# Antibody substitutions at an aromatic patch of a sulfur carrier protein

A loop phenylalanine lay at the centre of the modelled binding site on the bacterial molybdopterin synthase sulfur carrier subunit, with both chains of an antibody Fv gathered around its ring. All structures and effects described here came from computation, and none from experiment.

Target sequence: MKIELLLFASLKEKVGKSQVVVETNEHCTVQSLLDALFIQHPATNPFAKSIVVSVNREFADRGQVIQANDEVAIFPPVSGG

Starting Fv: VH: EVKLLESGPGLVAPSESLSITCTISGFSLTRDGVSWIRQPPGKGLEWLGVIKGSGSTDFNSLFKSRLSITRDNSKSQVFLEMDSLQTDDTAMYYCAKELLPGVMDYWGQGTSVTVSS VL: EIVMTQSPKFMSTSIGDRVNITCKATQNVEVYVTWYQQKPGQSPQALIFLTTIRFTGVPARFTGSGSGTDFTLTINNVKSEDLADYFCLQYHRSERTFGSGTKLEIK

This is the structural model for those sequences.
């Protein structure tokens, strides 16, 4: 299953793209999608602990199951002072 | 181009009901939520409620017993209904598009509602 | 219900100054805070969402910080067009709550 992730703000700047494709298993959670993202797009690793995820324009918990046609966006963590 | 426009009665008698229509263009009601916010004269903003792209609703608990939010997707309209108005319900009423929950990226110009005998 | 207490209620400042506006939540709202600007006679406009992320077109002199219960909007190098009311909004759960507001005036 291929999921298209929309990237925002410093994530978009770090990766150099507004979106990336992540390959994952058919029964994918937000957490397993993020794990696959960090492997397939290592530039995203510095954001790993505090990424915020939306699924179909709603904020999503890490355990939420993702469907093939879901719109998934990820947002960077709060910047440290 | 995203636009929202509120249309309401202007003046409402105490204990009567309020009905406001938000007419939208440039986005899909089945994808993006629409929130209602009010602002009493010279005061701050109060979030009233939202109808989400799914059609489900959430309300500010202070107003929940008096509020109804519905929509007509074919007319590109969202409706706010509020019962049992009192003079402290006098306010500017706004509808706003939600990019994400709590992230209102486009607002209507507002419609003024005065509750007076 | 989560209450957002905003301070100061009123601030008068000079062009070029740095201004800090704070919001304090009665419960942990993680990073789910948006800041809005309302210029006189206008509808509110979003400045920053998820505590730190600026909307397109918002000048870099506007920055957001904080997490949990304490949040700050900072305006660096204040300009005359920054005369407005400022509101935070929390949206940690289904219910959204605005802060009490801060009126910023320019001397």
């Amino acid at each position: 299953m291929k999921i298209e992730l929309l990237l925002f703000a410093s994530l978009k700047e770090k990766v150099g793209k507004s979106q990336v494709v992540v390959e994952t298993n058919e029964h994918c959670t937000v957490q397993s999608l993020l794990d696959a993202l960090f492997i397939q797009h290592p530039a995203t690793n510095p954001f790993a602990k505090s990424i915020v995820v939306s699924v179909n324009r709603e904020f999503a918990d890490r355990g939420q199951v993702i469907q093939a046609n879901d719109e998934v966006a990820i947002f960077p963590p709060v910047s440290g002072g | 181009e995203v636009k929202l426009l509120e249309s309401g009665p202007g003046l409402v008698a105490p204990s009567e009901s309020l009905s406001i229509t938000c007419t939208i263009s440039g986005f899909s009601l089945t994808r993006d939520g629409v929130s209602w916010i009010r602002q009493p004269p010279g005061k701050g903003l109060e979030w009233l409620g939202v109808i989400k792209g799914s059609g489900s609703t959430d309300f500010n608990s202070l107003f929940k017993s008096r509020l109804s939010i519905t929509r007509d997707n074919s007319k590109s309209q969202v409706f706010l209904e509020m019962d049992s108005l009192q003079t402290d319900d006098t306010a500017m009423y706004y509808c706003a598009k939600e990019l994400l929950p709590g992230v209102m990226d486009y607002w209507g110009q507002g419609t003024s509602v005065t509750v007076s005998s | 219900e989560i209450v957002m207490t905003q301070s100061p209620k009123f601030m008068s400042t000079s062009i070029g100054d740095r201004v800090n506006i704070t919001c304090k939540a009665t419960q942990n709202v993680e990073v789910y805070v948006t800041w809005y600007q309302q210029k006189p006679g206008q509808s509110p406009q979003a400045l920053i969402f998820l505590t730190t992320i600026r909307f397109t077109g918002v000048p870099a002199r506007f920055t957001g910080s904080g997490s949990g219960t304490d949040f700050t909007l900072t305006i660096n190098n204040v300009k005359s067009e920054d005369l407005a009311d400022y509101f935070c909004l929390q949206y940690h759960r289904s219910e959204r709550t605005f802060g009490s507001g801060t009126k910023l005036e320019i001397k």

The prefixes H: and L: mark the antibody's heavy and light chains, each numbered sequentially, and unprefixed residues belong to the target. The central phenylalanine was F59, flanked by V52 and F75 on strands and by the charged loop residues R57 and E58. At the outset, H:D32 formed a salt bridge with R57, and H:R31 formed one with E71. Each variant was compared with the working design, the best found up to that point.

## L:T52S

With L:T52S in CDR-L2, predicted binding was weaker. The threonine had rested against V78, whereas the serine variant could not be placed reliably on the target. Serine lacks threonine's methyl group, which may have mattered in this arrangement of the loop. Threonine stayed.

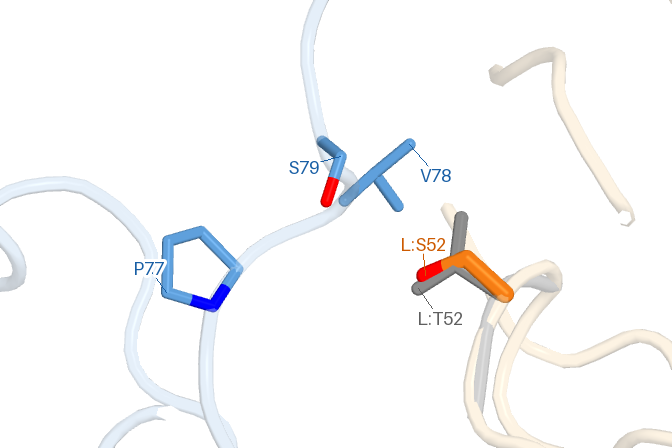
L:T52S is overlaid on the earlier pose near P77, V78 and S79, with the old side chain gray, the new one orange and target residues blue. Dashes in these pictures mark polar contacts in a single prediction; a bond that most other predictions lack is treated as absent in the text.

## H:L100A

H:L100A, in CDR-H3, was predicted to be deleterious. Leucine had packed against R57, F59 and F75, and no dependable binding mode emerged with alanine. A methyl group was probably too short to fill the space between the rings, and leucine was retained.

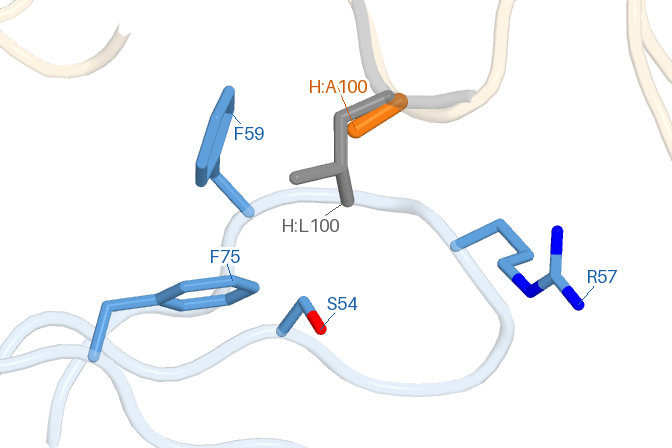
H:L100A is overlaid on the earlier pose beside S54, R57, F59 and F75.

## H:S56K

The CDR-H2 substitution H:S56K gave stronger predicted binding. Neither serine nor lysine touched the target consistently, so the contacts did not explain the gain. This variant became the working design.

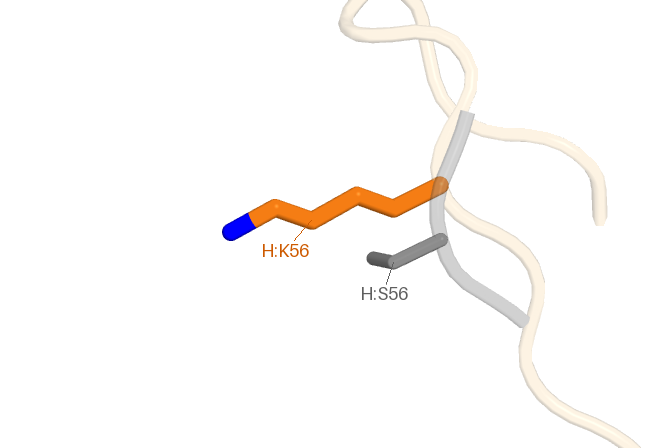
H:S56K is shown with no target residue near enough to draw.

## L:Y32Q

Predicted binding was much weaker with L:Y32Q in CDR-L1. Tyrosine had lain against F59, while glutamine left the complex without a well-defined pose. A flexible polar amide was presumably a poor replacement for a broad ring, and the substitution was discarded.

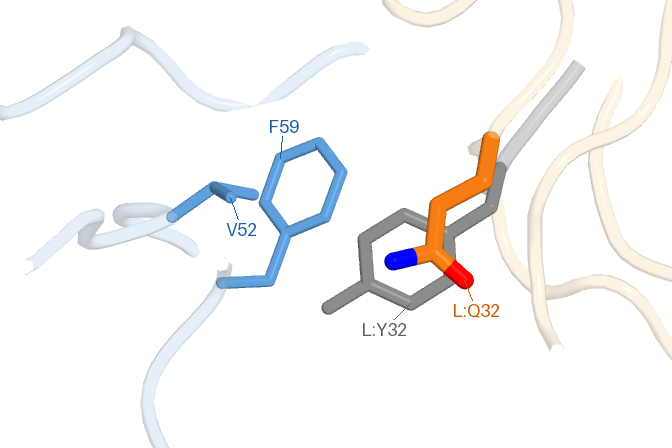
L:Y32Q is shown with V52 and F59.

## L:I53R

L:I53R, in CDR-L2, was predicted to be strongly deleterious. Isoleucine had covered A9 and F75, but the arginine variant had no trustworthy placement. This nonpolar surface probably offered little compensation for burying a charge, and isoleucine remained.

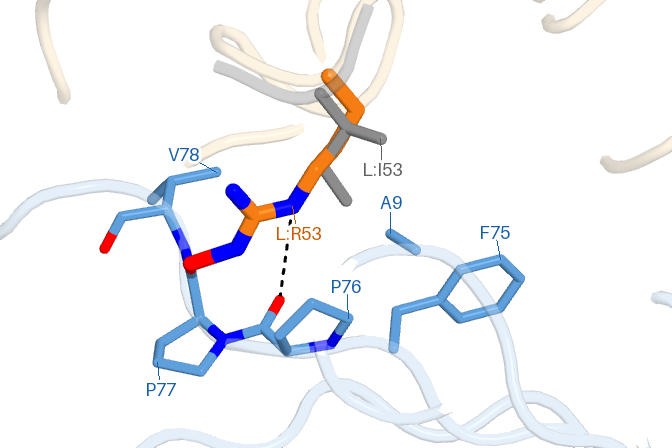
L:I53R is shown among A9, F75, P76, P77 and V78.

## L:L50V

Shortening another CDR-L2 side chain, through L:L50V, made predicted binding much weaker. Leucine had spanned V52, F59 and F75, and with valine the pose became uncertain. Valine is also hydrophobic, so its shorter reach and earlier branching were the likely problems. It was not adopted.

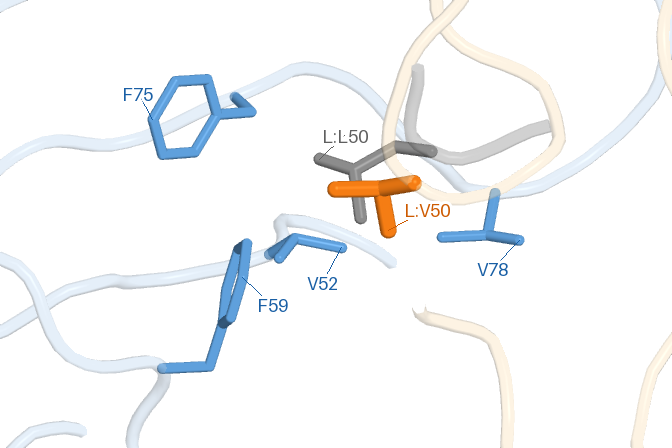
L:L50V is shown facing V52, F59, F75 and V78.

## L:T51R

For L:T51R, also in CDR-L2, predicted binding was weaker. Threonine had only grazed V78, and arginine merely brushed P77 and V78. Neighbouring L:T52 gained a hydrogen bond to the V78 backbone, so the contacts gave no clear reason for the decline. The working design was unchanged.

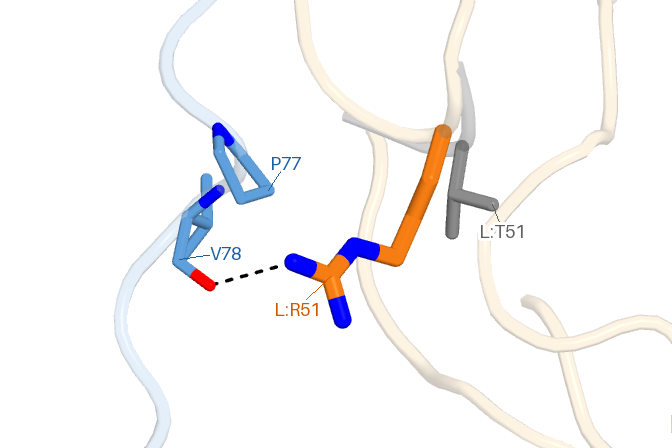
L:T51R is shown next to P77 and V78.

## L:F55L

L:F55L, at the end of CDR-L2, was predicted to be beneficial. Neither side chain made a persistent contact with the target. An indirect effect on the loop was possible, although the contacts could not establish one. The leucine was carried forward alongside H:K56.

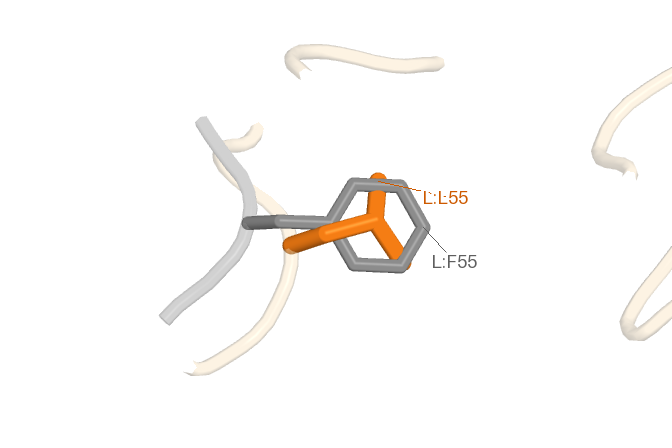
L:F55L is shown with no target residue within drawing range.

## L:Y32F

L:Y32F was predicted to be neutral. In this comparison, tyrosine and phenylalanine both packed against V52 and F59, suggesting that the ring did the work and the hydroxyl was dispensable. A salt bridge appeared between H:K52 and E58 without bringing a net gain. The working design kept tyrosine.

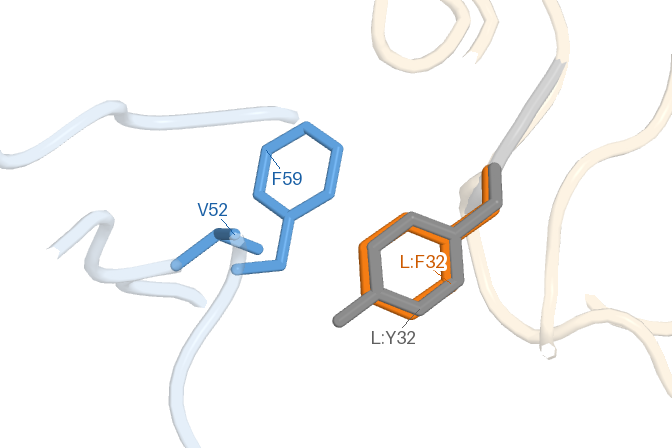
L:Y32F is shown against V52 and F59.

## H:L99W

With H:L99W in CDR-H3, predicted binding became much stronger. Leucine had scarcely reached R57, whereas tryptophan packed against F8, R57 and F75. The large indole probably suited this spot because it could meet aromatic rings while lying along an arginine side chain.

The salt bridge from H:K52 to E58 appeared here too. Since it had also accompanied the neutral L:Y32F, the new packing was the likelier source of the gain. Tryptophan joined the working design.

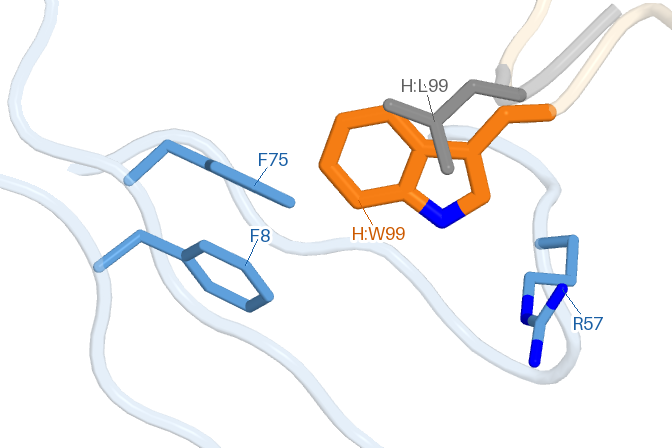
H:L99W is shown with F8, R57 and F75.

## L:T52S in the tryptophan background

Made in the updated working design, L:T52S was predicted to be neutral. Threonine now packed against P77 and hydrogen-bonded to its backbone, and serine preserved the bond while giving up the packing. The hydroxyl appeared sufficient here, unlike in the earlier test, showing that a substitution's modelled effect could depend on the rest of the design. Threonine was kept.

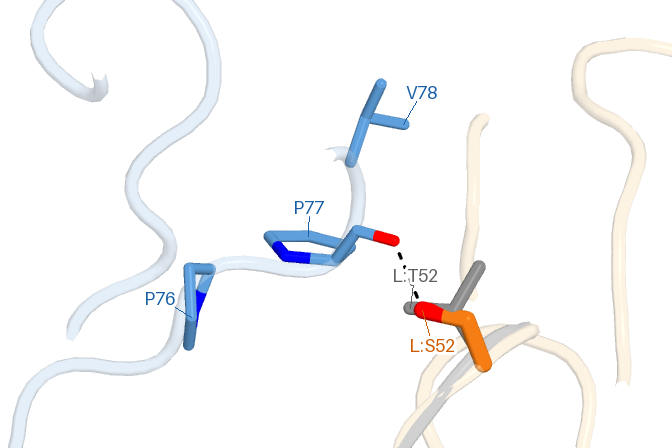
L:T52S is shown alongside P76, P77 and V78.

## H:W99N

H:W99N led to weaker predicted binding. Tryptophan's packing against F8, R57 and F75 gave way to a marginal contact with R57, much like that of the original leucine. Both smaller residues pointed to the value of a large ring, and tryptophan stayed.

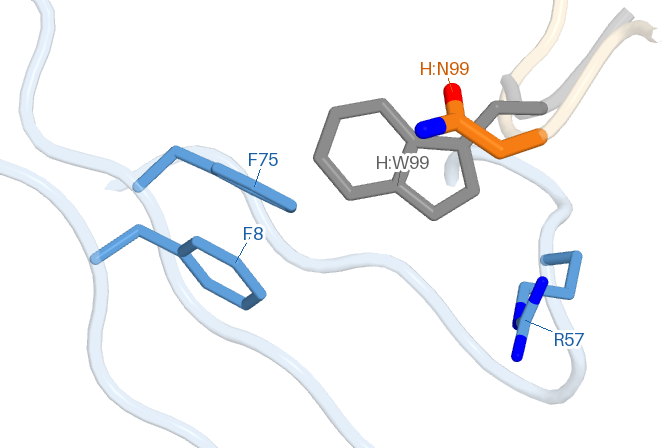
H:W99N is shown near F8, R57 and F75.

## H:P101L

In CDR-H3, H:P101L was predicted to be highly deleterious. Proline had sat against E58 and F59, but no convincing pose was found with leucine. The substitution may have crowded the interface or relaxed a backbone shape that positioned H:W99 and H:L100. Proline was retained.

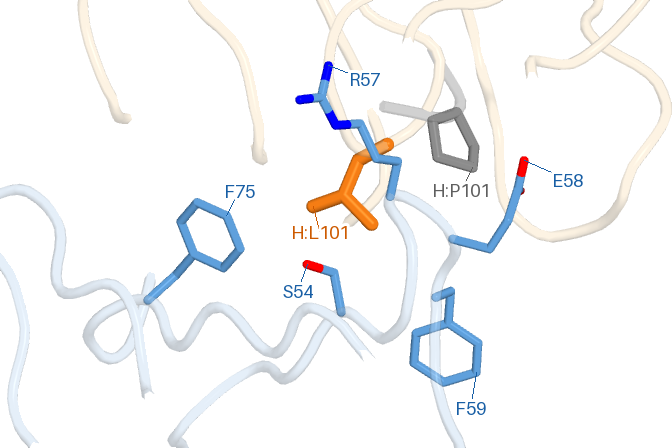
H:P101L is shown amid S54, R57, E58, F59 and F75.

## H:L100N

Predicted binding was far weaker with H:L100N. Asparagine preserved leucine's contacts with R57 and F59 but lost F75. The disturbance spread, as H:W99 lost its packing on R57 and L:I53 its packing on A9. Taken with the alanine variant, this suggested a need for both bulk and nonpolar character, and leucine remained.

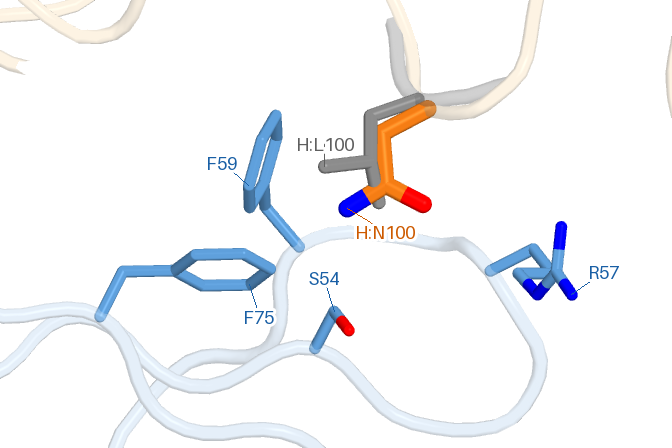
H:L100N is shown with S54, R57, F59 and F75.

## L:Y32N

L:Y32N was predicted to be deleterious. Tyrosine had packed against F59, while asparagine held no stable contact with the target. Both amides had thus fared worse than tyrosine, whereas phenylalanine had matched it, consistent with a preference for an aromatic ring. Asparagine was not adopted.

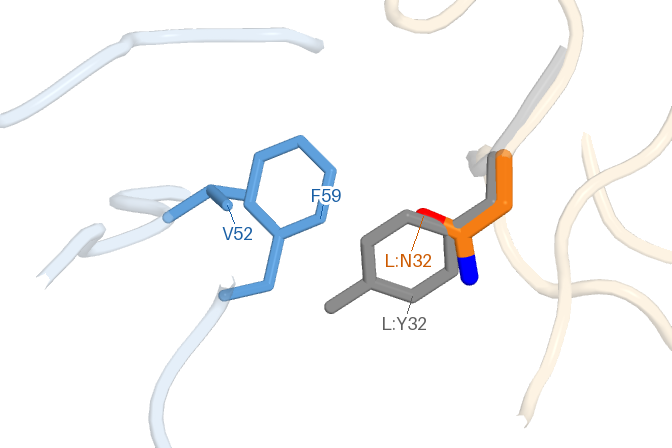
L:Y32N is shown opposite V52 and F59.

## L:L50Y

The substitution L:L50Y left predicted binding much weaker. Leucine had fitted against V52, F59 and F75, and the tyrosine variant could not be positioned with confidence. With both the smaller valine and the larger tyrosine disfavoured, this site seemed to select for shape. Leucine was kept.

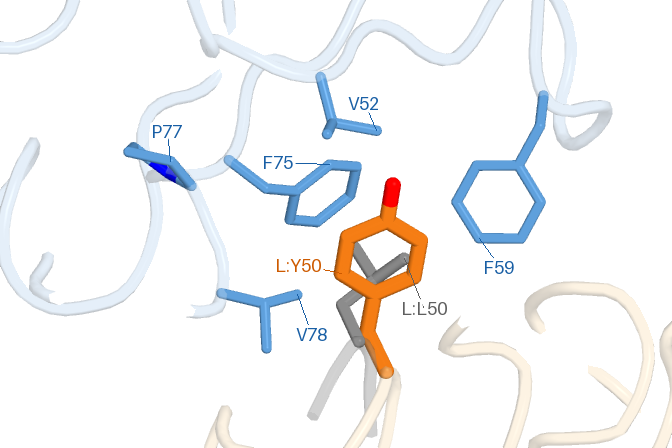
L:L50Y is shown among V52, F59, F75, P77 and V78.

## The design with H:S56K, H:L99W and L:F55L

The best design combined these three substitutions. Its predicted binding was much stronger than that of the starting Fv, and its interface was modelled with confidence.

Final Fv: VH: EVKLLESGPGLVAPSESLSITCTISGFSLTRDGVSWIRQPPGKGLEWLGVIKGSGKTDFNSLFKSRLSITRDNSKSQVFLEMDSLQTDDTAMYYCAKEWLPGVMDYWGQGTSVTVSS VL: EIVMTQSPKFMSTSIGDRVNITCKATQNVEVYVTWYQQKPGQSPQALIFLTTIRLTGVPARFTGSGSGTDFTLTINNVKSEDLADYFCLQYHRSERTFGSGTKLEIK

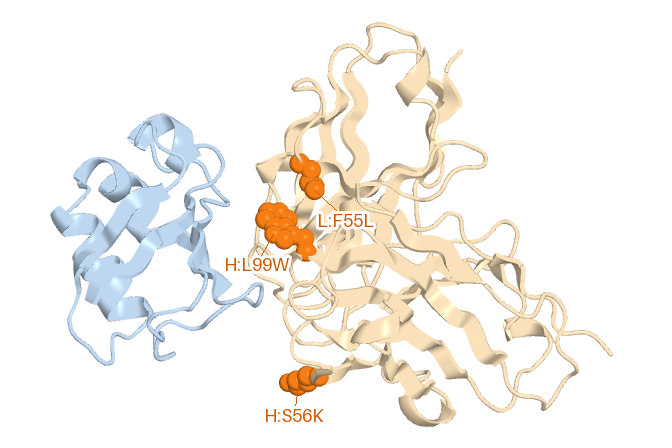
The whole final complex is shown with the target pale blue, the antibody pale orange and the substituted side chains as orange spheres.

## What the target asked of a binder

The predictions favoured close nonpolar packing around F59 and F75. In CDR-H3, this meant tryptophan at H:99 against F8, R57 and F75, leucine at H:100 reaching both central rings, and proline at H:101 against E58 and F59. In the light chain, it meant an aromatic ring at L:32, leucine at L:50 and nonpolar isoleucine at L:53.

Around this core, threonine or serine at L:52 could bond to the P77 backbone, although serine was tolerated only in the later background. The salt bridges from H:R31 to E71, H:D32 to R57 and H:K52 to E58 were present in the final model but were never tested directly, and neither was the packing of L:V31, L:F49 or L:Y91. Lysine at H:56 and leucine at L:55 were favoured for reasons the contacts did not reveal.

The predictions argued against amides at H:99, H:100 and L:32, arginine at L:51 or L:53, a shortened side chain at H:100, leucine at H:101, and valine or tyrosine at L:50. Added bulk was favoured at H:99, where the original residue had left neighbouring aromatic surface uncontacted, but not at the already well-packed L:50 and H:101.